Target, an ATP-dependent DNA ligase (possibly a single domain): MLEEYEKKRDFAKTSEPPAGGSIKNSDKPVFVVQRHDASHLHYDFRLEIDGVLKSWAVPKQPPKKAGIKRLAIQTEDHPLEYADFEGEIPEGEYGAGKVEIWDKGTFELRKREEKEIVVTLEGGELKGDYVLIRTKYGTEGKGWLFFKKAD

Starting binder, a 64-residue minibinder: QSIIEKALEAVWISLREKYVKNGGGDPNETVEEFVKEILDDLKDYKKIFGIDDDTLLFLFFFAQ

This is the structural model for those sequences.
Amino acid sequence: MLEEYEKKRDFAKTSEPPAGGSIKNSDKPVFVVQRHDASHLHYDFRLEIDGVLKSWAVPKQPPKKAGIKRLAIQTEDHPLEYADFEGEIPEGEYGAGKVEIWDKGTFELRKREEKEIVVTLEGGELKGDYVLIRTKYGTEGKGWLFFKKAD
Amino acid sequence: QSIIEKALEAVWISLREKYVKNGGGDPNETVEEFVKEILDDLKDYKKIFGIDDDTLLFLFFFAQ
Repeated sequence: MLEEYEKKRDFAKTSEPPAGGSIKNSDKPVFVVQRHDASHLHYDFRLEIDGVLKSWAVPKQPPKKAGIKRLAIQTEDHPLEYADFEGEIPEGEYGAGKVEIWDKGTFELRKREEKEIVVTLEGGELKGDYVLIRTKYGTEGKGWLFFKKAD
Repeated sequence: QSIIEKALEAVWISLREKYVKNGGGDPNETVEEFVKEILDDLKDYKKIFGIDDDTLLFLFFFAQ
């Protein structure tokens, strides 16, 4: 559901896409990592699940090798069109700063549970098995541990 | 030891088995090494969101 995405934005002021009938242009689900050069640099990791981009803010570059873990905050779902978004969000708007694609590709969903997601990423930078583990008991927590699975 | 550090230790204790089972890292990683790594991420989040420690704990560990 994209209500929170639309609530936070003024589409008269941002070039971000409004929610709408995005059409899948590949048989495989897509992932994207966007580098967000705002007041503090961070990355947004997004996975196409249930017809939307499930999204996490990541405070540092996603790991390219095992042994590194990131604390990721789940944010609002994004429309599928956002996977191709690059641009500048104006000062004063939610998420102001420059957004550019750092990595993009497809993935296979290996496991999806309330507290654990396992995917195989096929990107330019990120390749192999990746895991998201929820850090809180219950359904309301937004904190996840994000890491690459060792071979 | 701060309140955040104690919360992170509890997080590690509760997640260690799943993290290691999923091949996430060195099975000999100490709780201190985990806490140090995640504290560095939390420092970045305080800057990204402009929020204090209590709000950060709520977002990551105690959300409604």

The site comprised target strands bearing L71, I73, I133, L145 and F147, and loops including P59, K60, K69 and T135 to K142. The binder's first helix lay against target I133, T135 and F147, its second ran from K69 to H40, and its third reached K142 and G143. All structures and effects were computed, and none was measured experimentally.

## Design 1

Substituting Y to F at binder position 19 and F to N at position 60 left the modelled interface about level with the starting design, which remained the incumbent. F19 kept the packing on target K69, L145 and F147, suggesting that the hydroxyl was dispensable. N60 gave up contact with target L71 and I73, though gains elsewhere may have compensated.

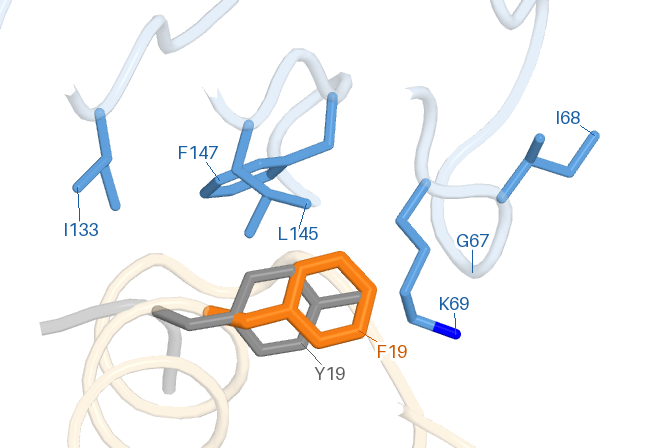
Y to F at position 19 (old side chain gray, new orange) beside target K69, L145 and F147 (blue). In every panel, a dashed line is a polar contact in that particular model; the text counts only contacts that most of the models share.

## Design 2

With F to L at position 34 and I to F at position 48, a much weaker binder was expected. No reliable pose emerged. F34 had rested on target K69 and L145, and I48 on H40, H42 and P59. Shrinking one or enlarging the other may have spoiled the fit.

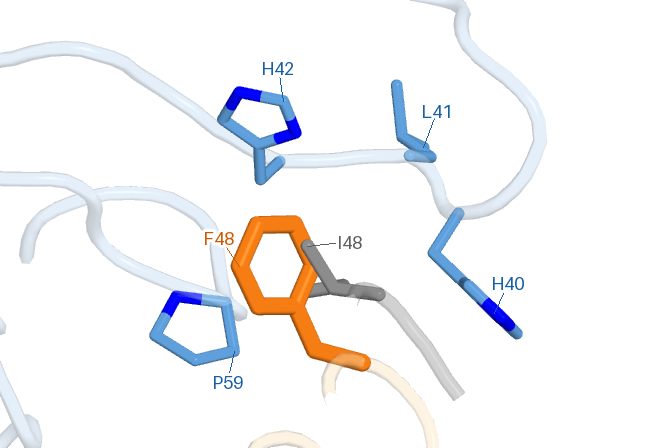
I to F at position 48, with target H40, H42 and P59.

## Design 3

Combining N to K at position 22, E to W at positions 29 and 37, and F to M at position 60 made the modelled interface deteriorate sharply. Its geometry was uncertain. The tryptophans removed acids that had formed salt bridges with target K69, a plausible but unisolated cause.

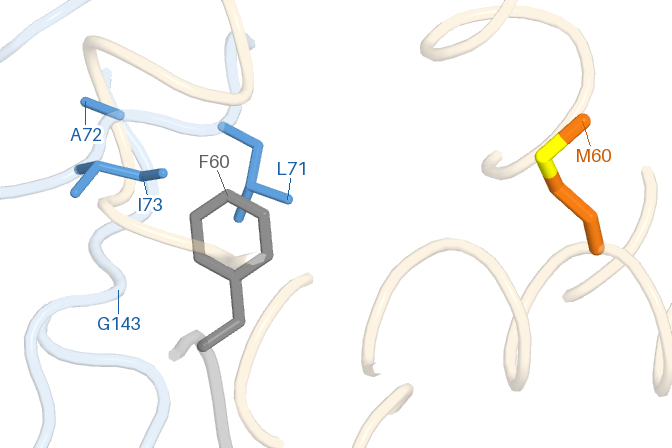
F to M at position 60, overlaid on the earlier pose, with target L71, I73 and G143.

## Design 4

L to E at position 15 with A to E at position 63 was predicted to weaken binding. L15 had packed on target T135, whereas E15 only grazed I133 and R134. E63 lost the contact A63 had made with target E140, possibly through repulsion between like charges.

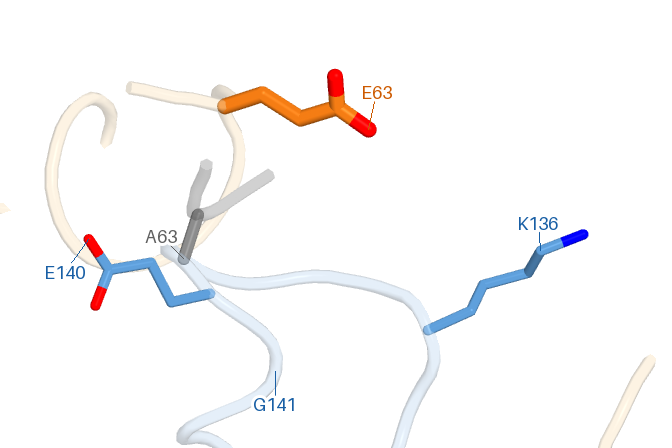
A to E at position 63, with target K136, E140 and G141.

## Design 5

After G to L at position 24 and F to H at position 61, the modelled interface deteriorated. The binder could not be placed reliably. F61 had made little contact, while G24 had hydrogen-bonded to the backbone of target G67 from a loop that may need glycine's flexibility.

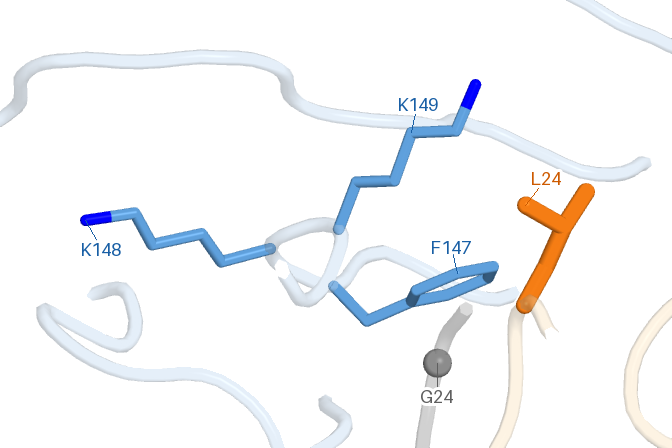
G to L at position 24, overlaid on the earlier pose, with target F147 to K149.

## Design 6

Y to L at position 45 and F to L at position 61 gave an expected stronger binder, the new incumbent. L45 still packed on target P59, L71 and I73 but lost tyrosine's hydrogen bonds to the target backbone, suggesting that nonpolar contact sufficed. L61 stayed peripheral. Binder I38 and F49 gained packing on target L145 and T75, respectively.

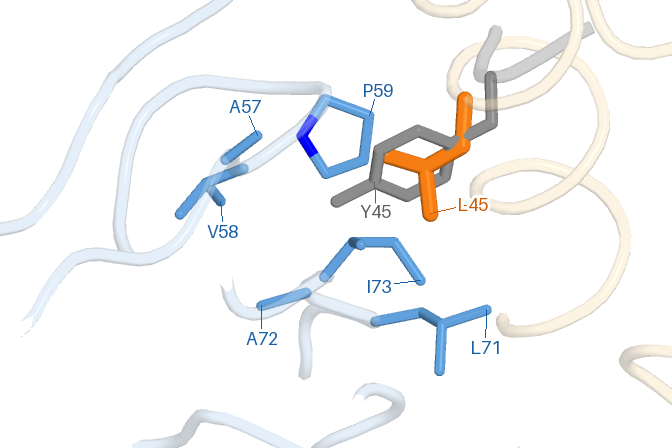
Y to L at position 45, with target A57, P59, L71 and I73.

## Design 7

L to F at positions 15 and 45, Y to L at position 19 and D to N at position 41 together yielded a far weaker predicted binder. No dependable pose was found. Three packing residues changed shape, and position 41 lost the charge that had paired with target K60, so the cause was unresolved.

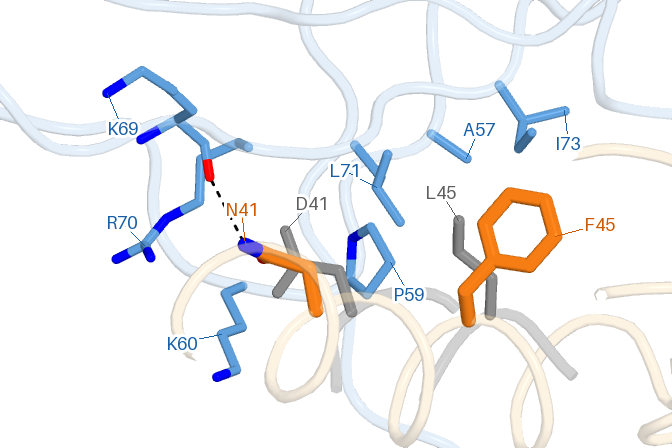
D to N at position 41 and L to F at position 45, with target P59, K60, L71 and I73.

## Design 8

With D to G at position 41 and F to W at position 49, the modelled interface deteriorated greatly. Placement was uncertain. Glycine removed a side chain that had engaged target P59, K60 and L71, and can destabilize a helix. Tryptophan may have been too large where F49 met target A57, I73 and T75.

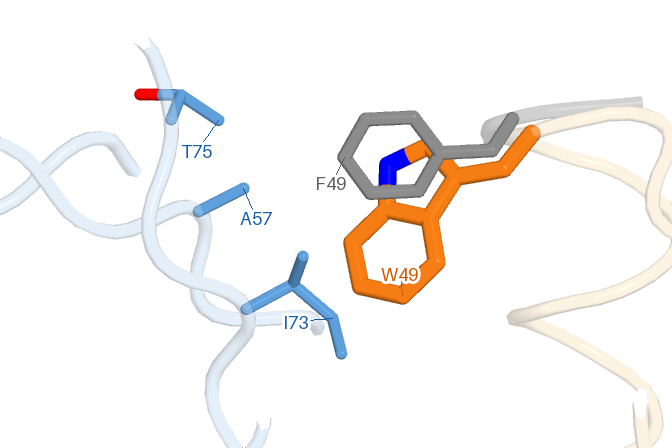
F to W at position 49, overlaid on the earlier pose, with target A57, I73 and T75.

## Design 9

D to E at position 41, F to Y at position 62, A to L at position 63 and Q to R at position 64 were expected to weaken binding considerably. No trustworthy pose resulted. E41 preserved the charge facing target K60 and the other positions had made little or no contact, so the contacts did not explain the loss.

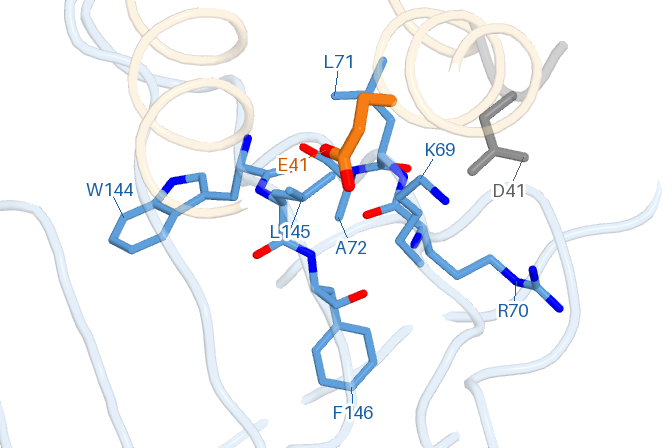
D to E at position 41, overlaid on the earlier pose, with target K69, R70 and L71.

## Design 10

Substituting L to A at position 15 and I to G at position 38 caused a large deterioration in the modelled interface. L15 had packed on target T135 and L145, and I38 on K69, L71 and L145. Their replacements scarcely reached the target. Binder W12 gained contact with target L71 and L145, apparently without making up for the lost nonpolar bulk.

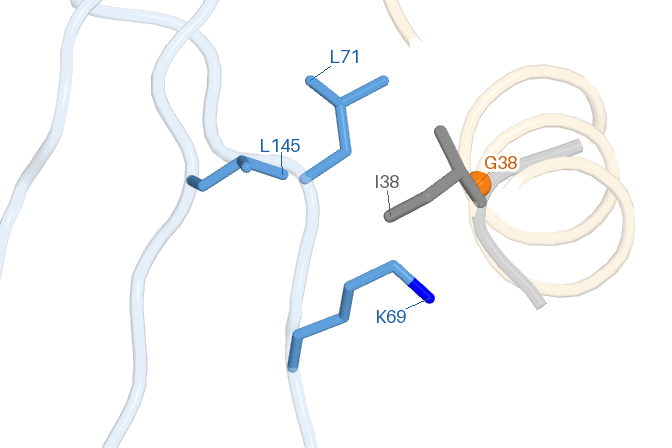
I to G at position 38, with target K69, L71 and L145.

## Design 11

K to T at position 18, N to I at position 22, G to M at position 23 and D to Q at position 40 produced a weaker predicted binder. T18 and I22 maintained packing. M23 met target F147 but lost the backbone hydrogen bond to A150, and Q40 lost the salt bridge to target K60. Binder Y19 and I38 also left target L145, and any of these losses may have contributed.

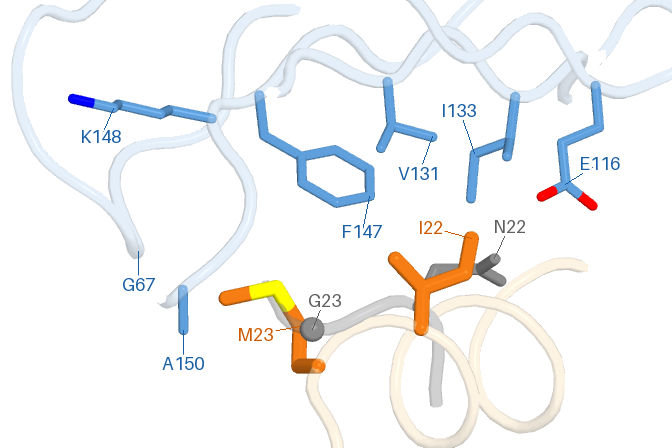
N to I at position 22 and G to M at position 23, with target V131, F147 and A150.

## Design 12

Under E to S at position 37, I to G at position 38, L to K at position 45 and F to E at position 58, the modelled interface deteriorated severely. No clear pose remained. Likely liabilities were the missing acid beside target K69, the lost bulk over L71 and a charge facing nonpolar P59 and I73.

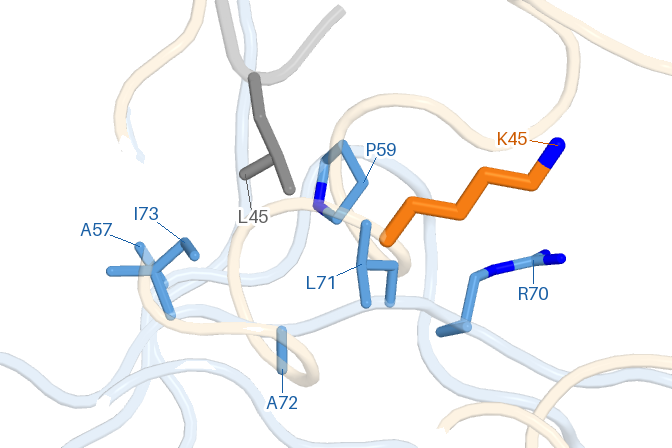
L to K at position 45, overlaid on the earlier pose, with target P59, L71 and I73.

## Design 13

I to M at position 38 and A to G at position 63 improved the modelled interface, and both were carried forward. M38 covered the same target residues, K69, L71 and L145, perhaps fitting better through its flexibility. Where A63 had made only marginal contact, G63 formed a backbone hydrogen bond with target E140.

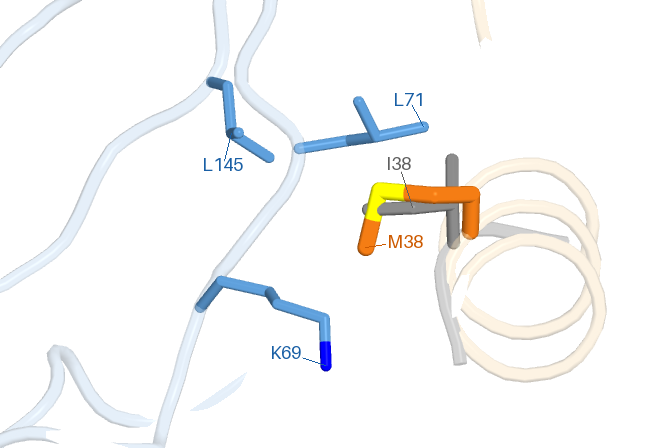
I to M at position 38, with target K69, L71 and L145.

## Design 14

A to R at position 10, D to Q at position 41, L to K at position 59 and F to L at position 60 gave an expected stronger binder, which became the incumbent. R10 added a hydrogen bond to target Y137. Q41 lost the salt bridge to target K60 but hydrogen-bonded to the backbone of K69 as well as L71.

The binder's end appeared to shift by one residue. L60 took over the contacts of L59 with target I73 and K142, L61 bonded to the backbone of G143, and K59 made little contact. No substitution could be credited alone.

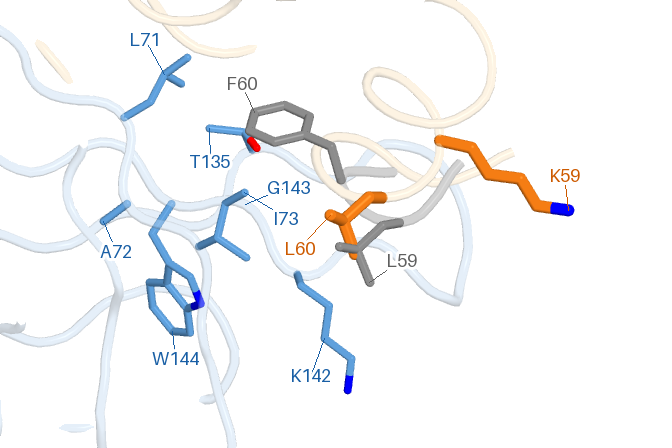
F to L at position 60 and L to K at position 59, with target I73, K142 and G143.

## Design 15

With K to S at position 47 and L to D at position 61, binding was predicted to be much weaker. S47 still touched target H40. D61 traded hydrogen bonds with target T135 and G143 for ones with K136 and T139, while binder L60 left target I73 and K142. This displacement may have cost more than the new bonds returned.

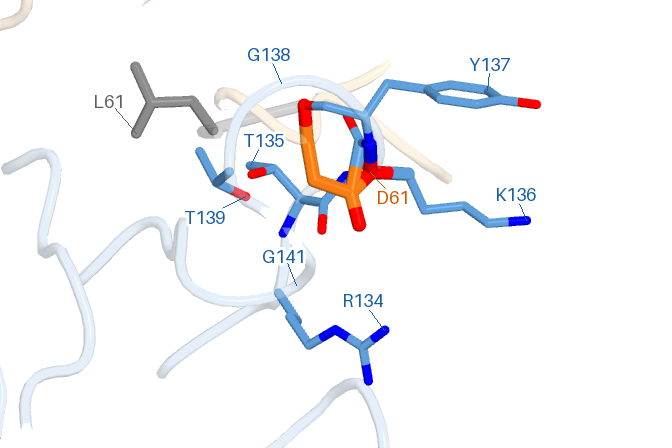
L to D at position 61, with the old binder overlaid on the new pose, beside target T135 to T139.

## Design 16

F to Y at position 34, E to M at position 37, Q to N at position 41 and F to H at position 49 made the modelled interface deteriorate markedly. Y34 still packed on target K69, but M37 lost the salt bridge and hydrogen bond to it. The shorter N41 no longer reached the target K69 backbone, and H49 kept only target I73. These losses probably added up.

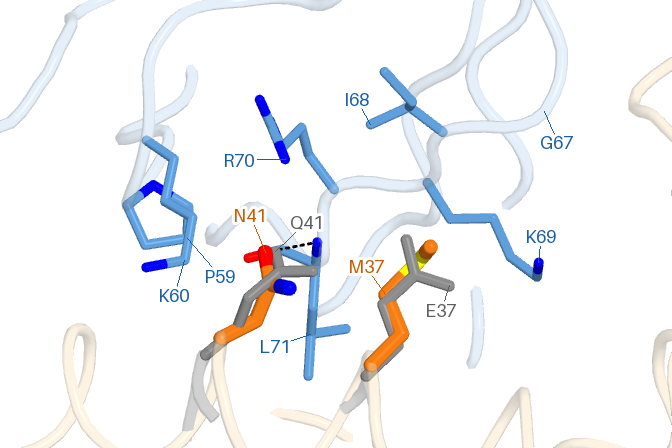
Q to N at position 41 and E to M at position 37, with target K60, K69 and L71.

## Design 17

From V to A at position 11, Y to F at position 19, F to M at position 34 and E to R at position 37 came a much weaker predicted binder. Its pose was unreliable. F19 had been tolerated in design 1, so a likelier cause was R37, which replaced attraction to target K69 with like charge.

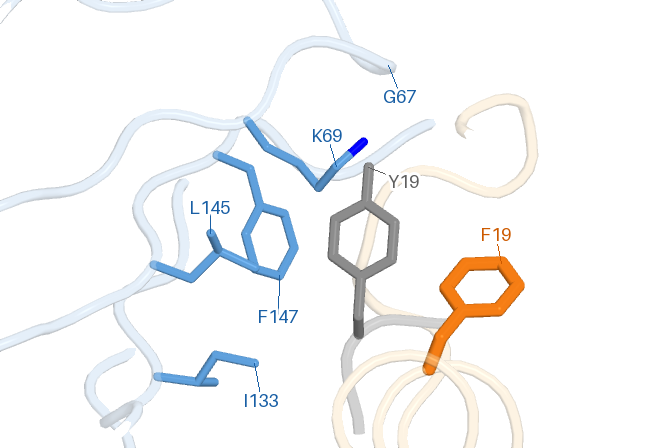
Y to F at position 19, overlaid on the earlier pose, with target K69, L145 and F147.

## Design 18

E to A at position 37 with Q to R at position 41 led to a steep deterioration of the modelled interface. No convincing pose was obtained. Alanine could not pair with target K69, and arginine put positive charge near target K60 and R70, both plausibly unfavorable.

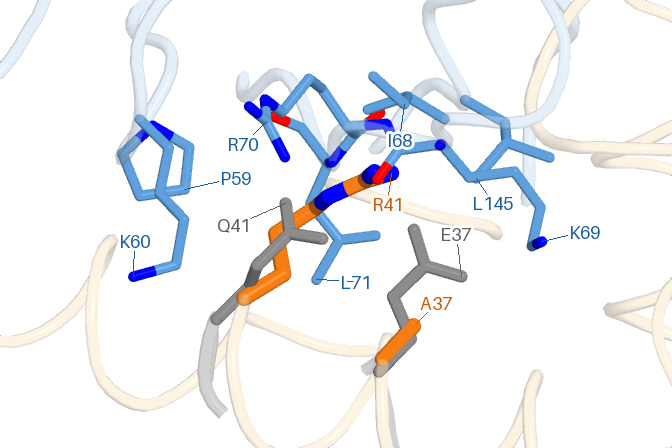
Q to R at position 41 and E to A at position 37, overlaid on the earlier pose, with target K60, K69 and R70.

## Design 19

D to S at position 40 and D to E at position 44 left expected binding essentially unchanged, and the incumbent stayed. Both salt bridges to target K60 disappeared, with S40 only brushing K60 and E44 brushing P59. Those bridges apparently contributed little, although a new hydrogen bond from the binder V11 backbone to target Y137 may have offset their loss.

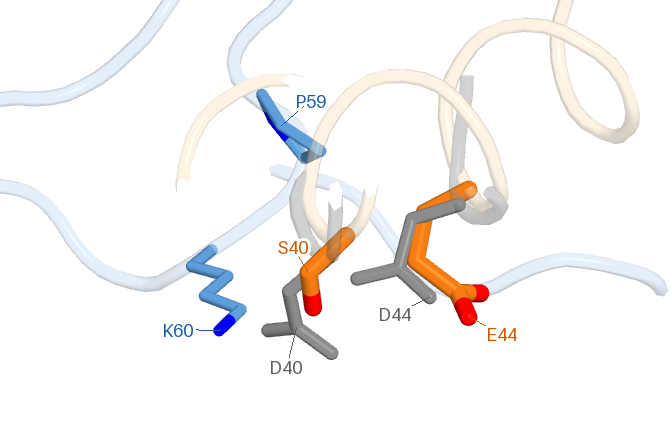
D to E at position 44 and D to S at position 40, with target P59 and K60.

## Final design and target preferences

Design 14, which carried the substitutions of designs 6 and 13, was the best overall. It had a confidently modelled interface and was expected to be a far stronger binder than the starting design.

Final sequence: QSIIEKALERVWISLREKYVKNGGGDPNETVEEFVKEMLDQLKDLKKIFGIDDDTLLFKLLFGQ

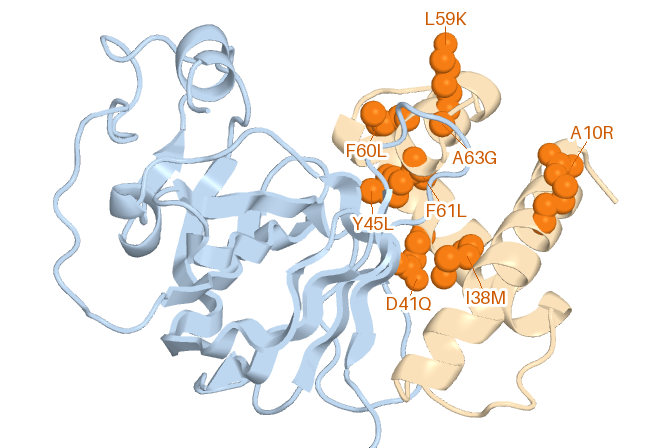
The final complex, with the target pale blue, the binder pale orange and side chains differing from the start as orange spheres.

Because substitutions were always combined, preferences at single positions remained inferences. The predictions favored nonpolar binder side chains over target P59, L71, I73, L145 and F147: an aromatic ring at position 19, methionine at 38 and leucine at 45, supported by L15, F34, I48 and F49. They also favored an acid at position 37 facing target K69, since every design replacing it fared far worse. Glutamine at 41 suited the adjacent target backbone, while salt bridges to target K60 appeared less important.

At the edges, the favored binder had arginine at 10 for target Y137, glycines at 23 and 24, and leucines at 60 and 61 bonding through their backbones to target K142 and G143. The predictions argued against stripping bulk from positions 15 and 38, enlarging 48 or 49, adding charge at 15, 45 or 61, and placing arginine at 37 or 41 beside the target's basic residues.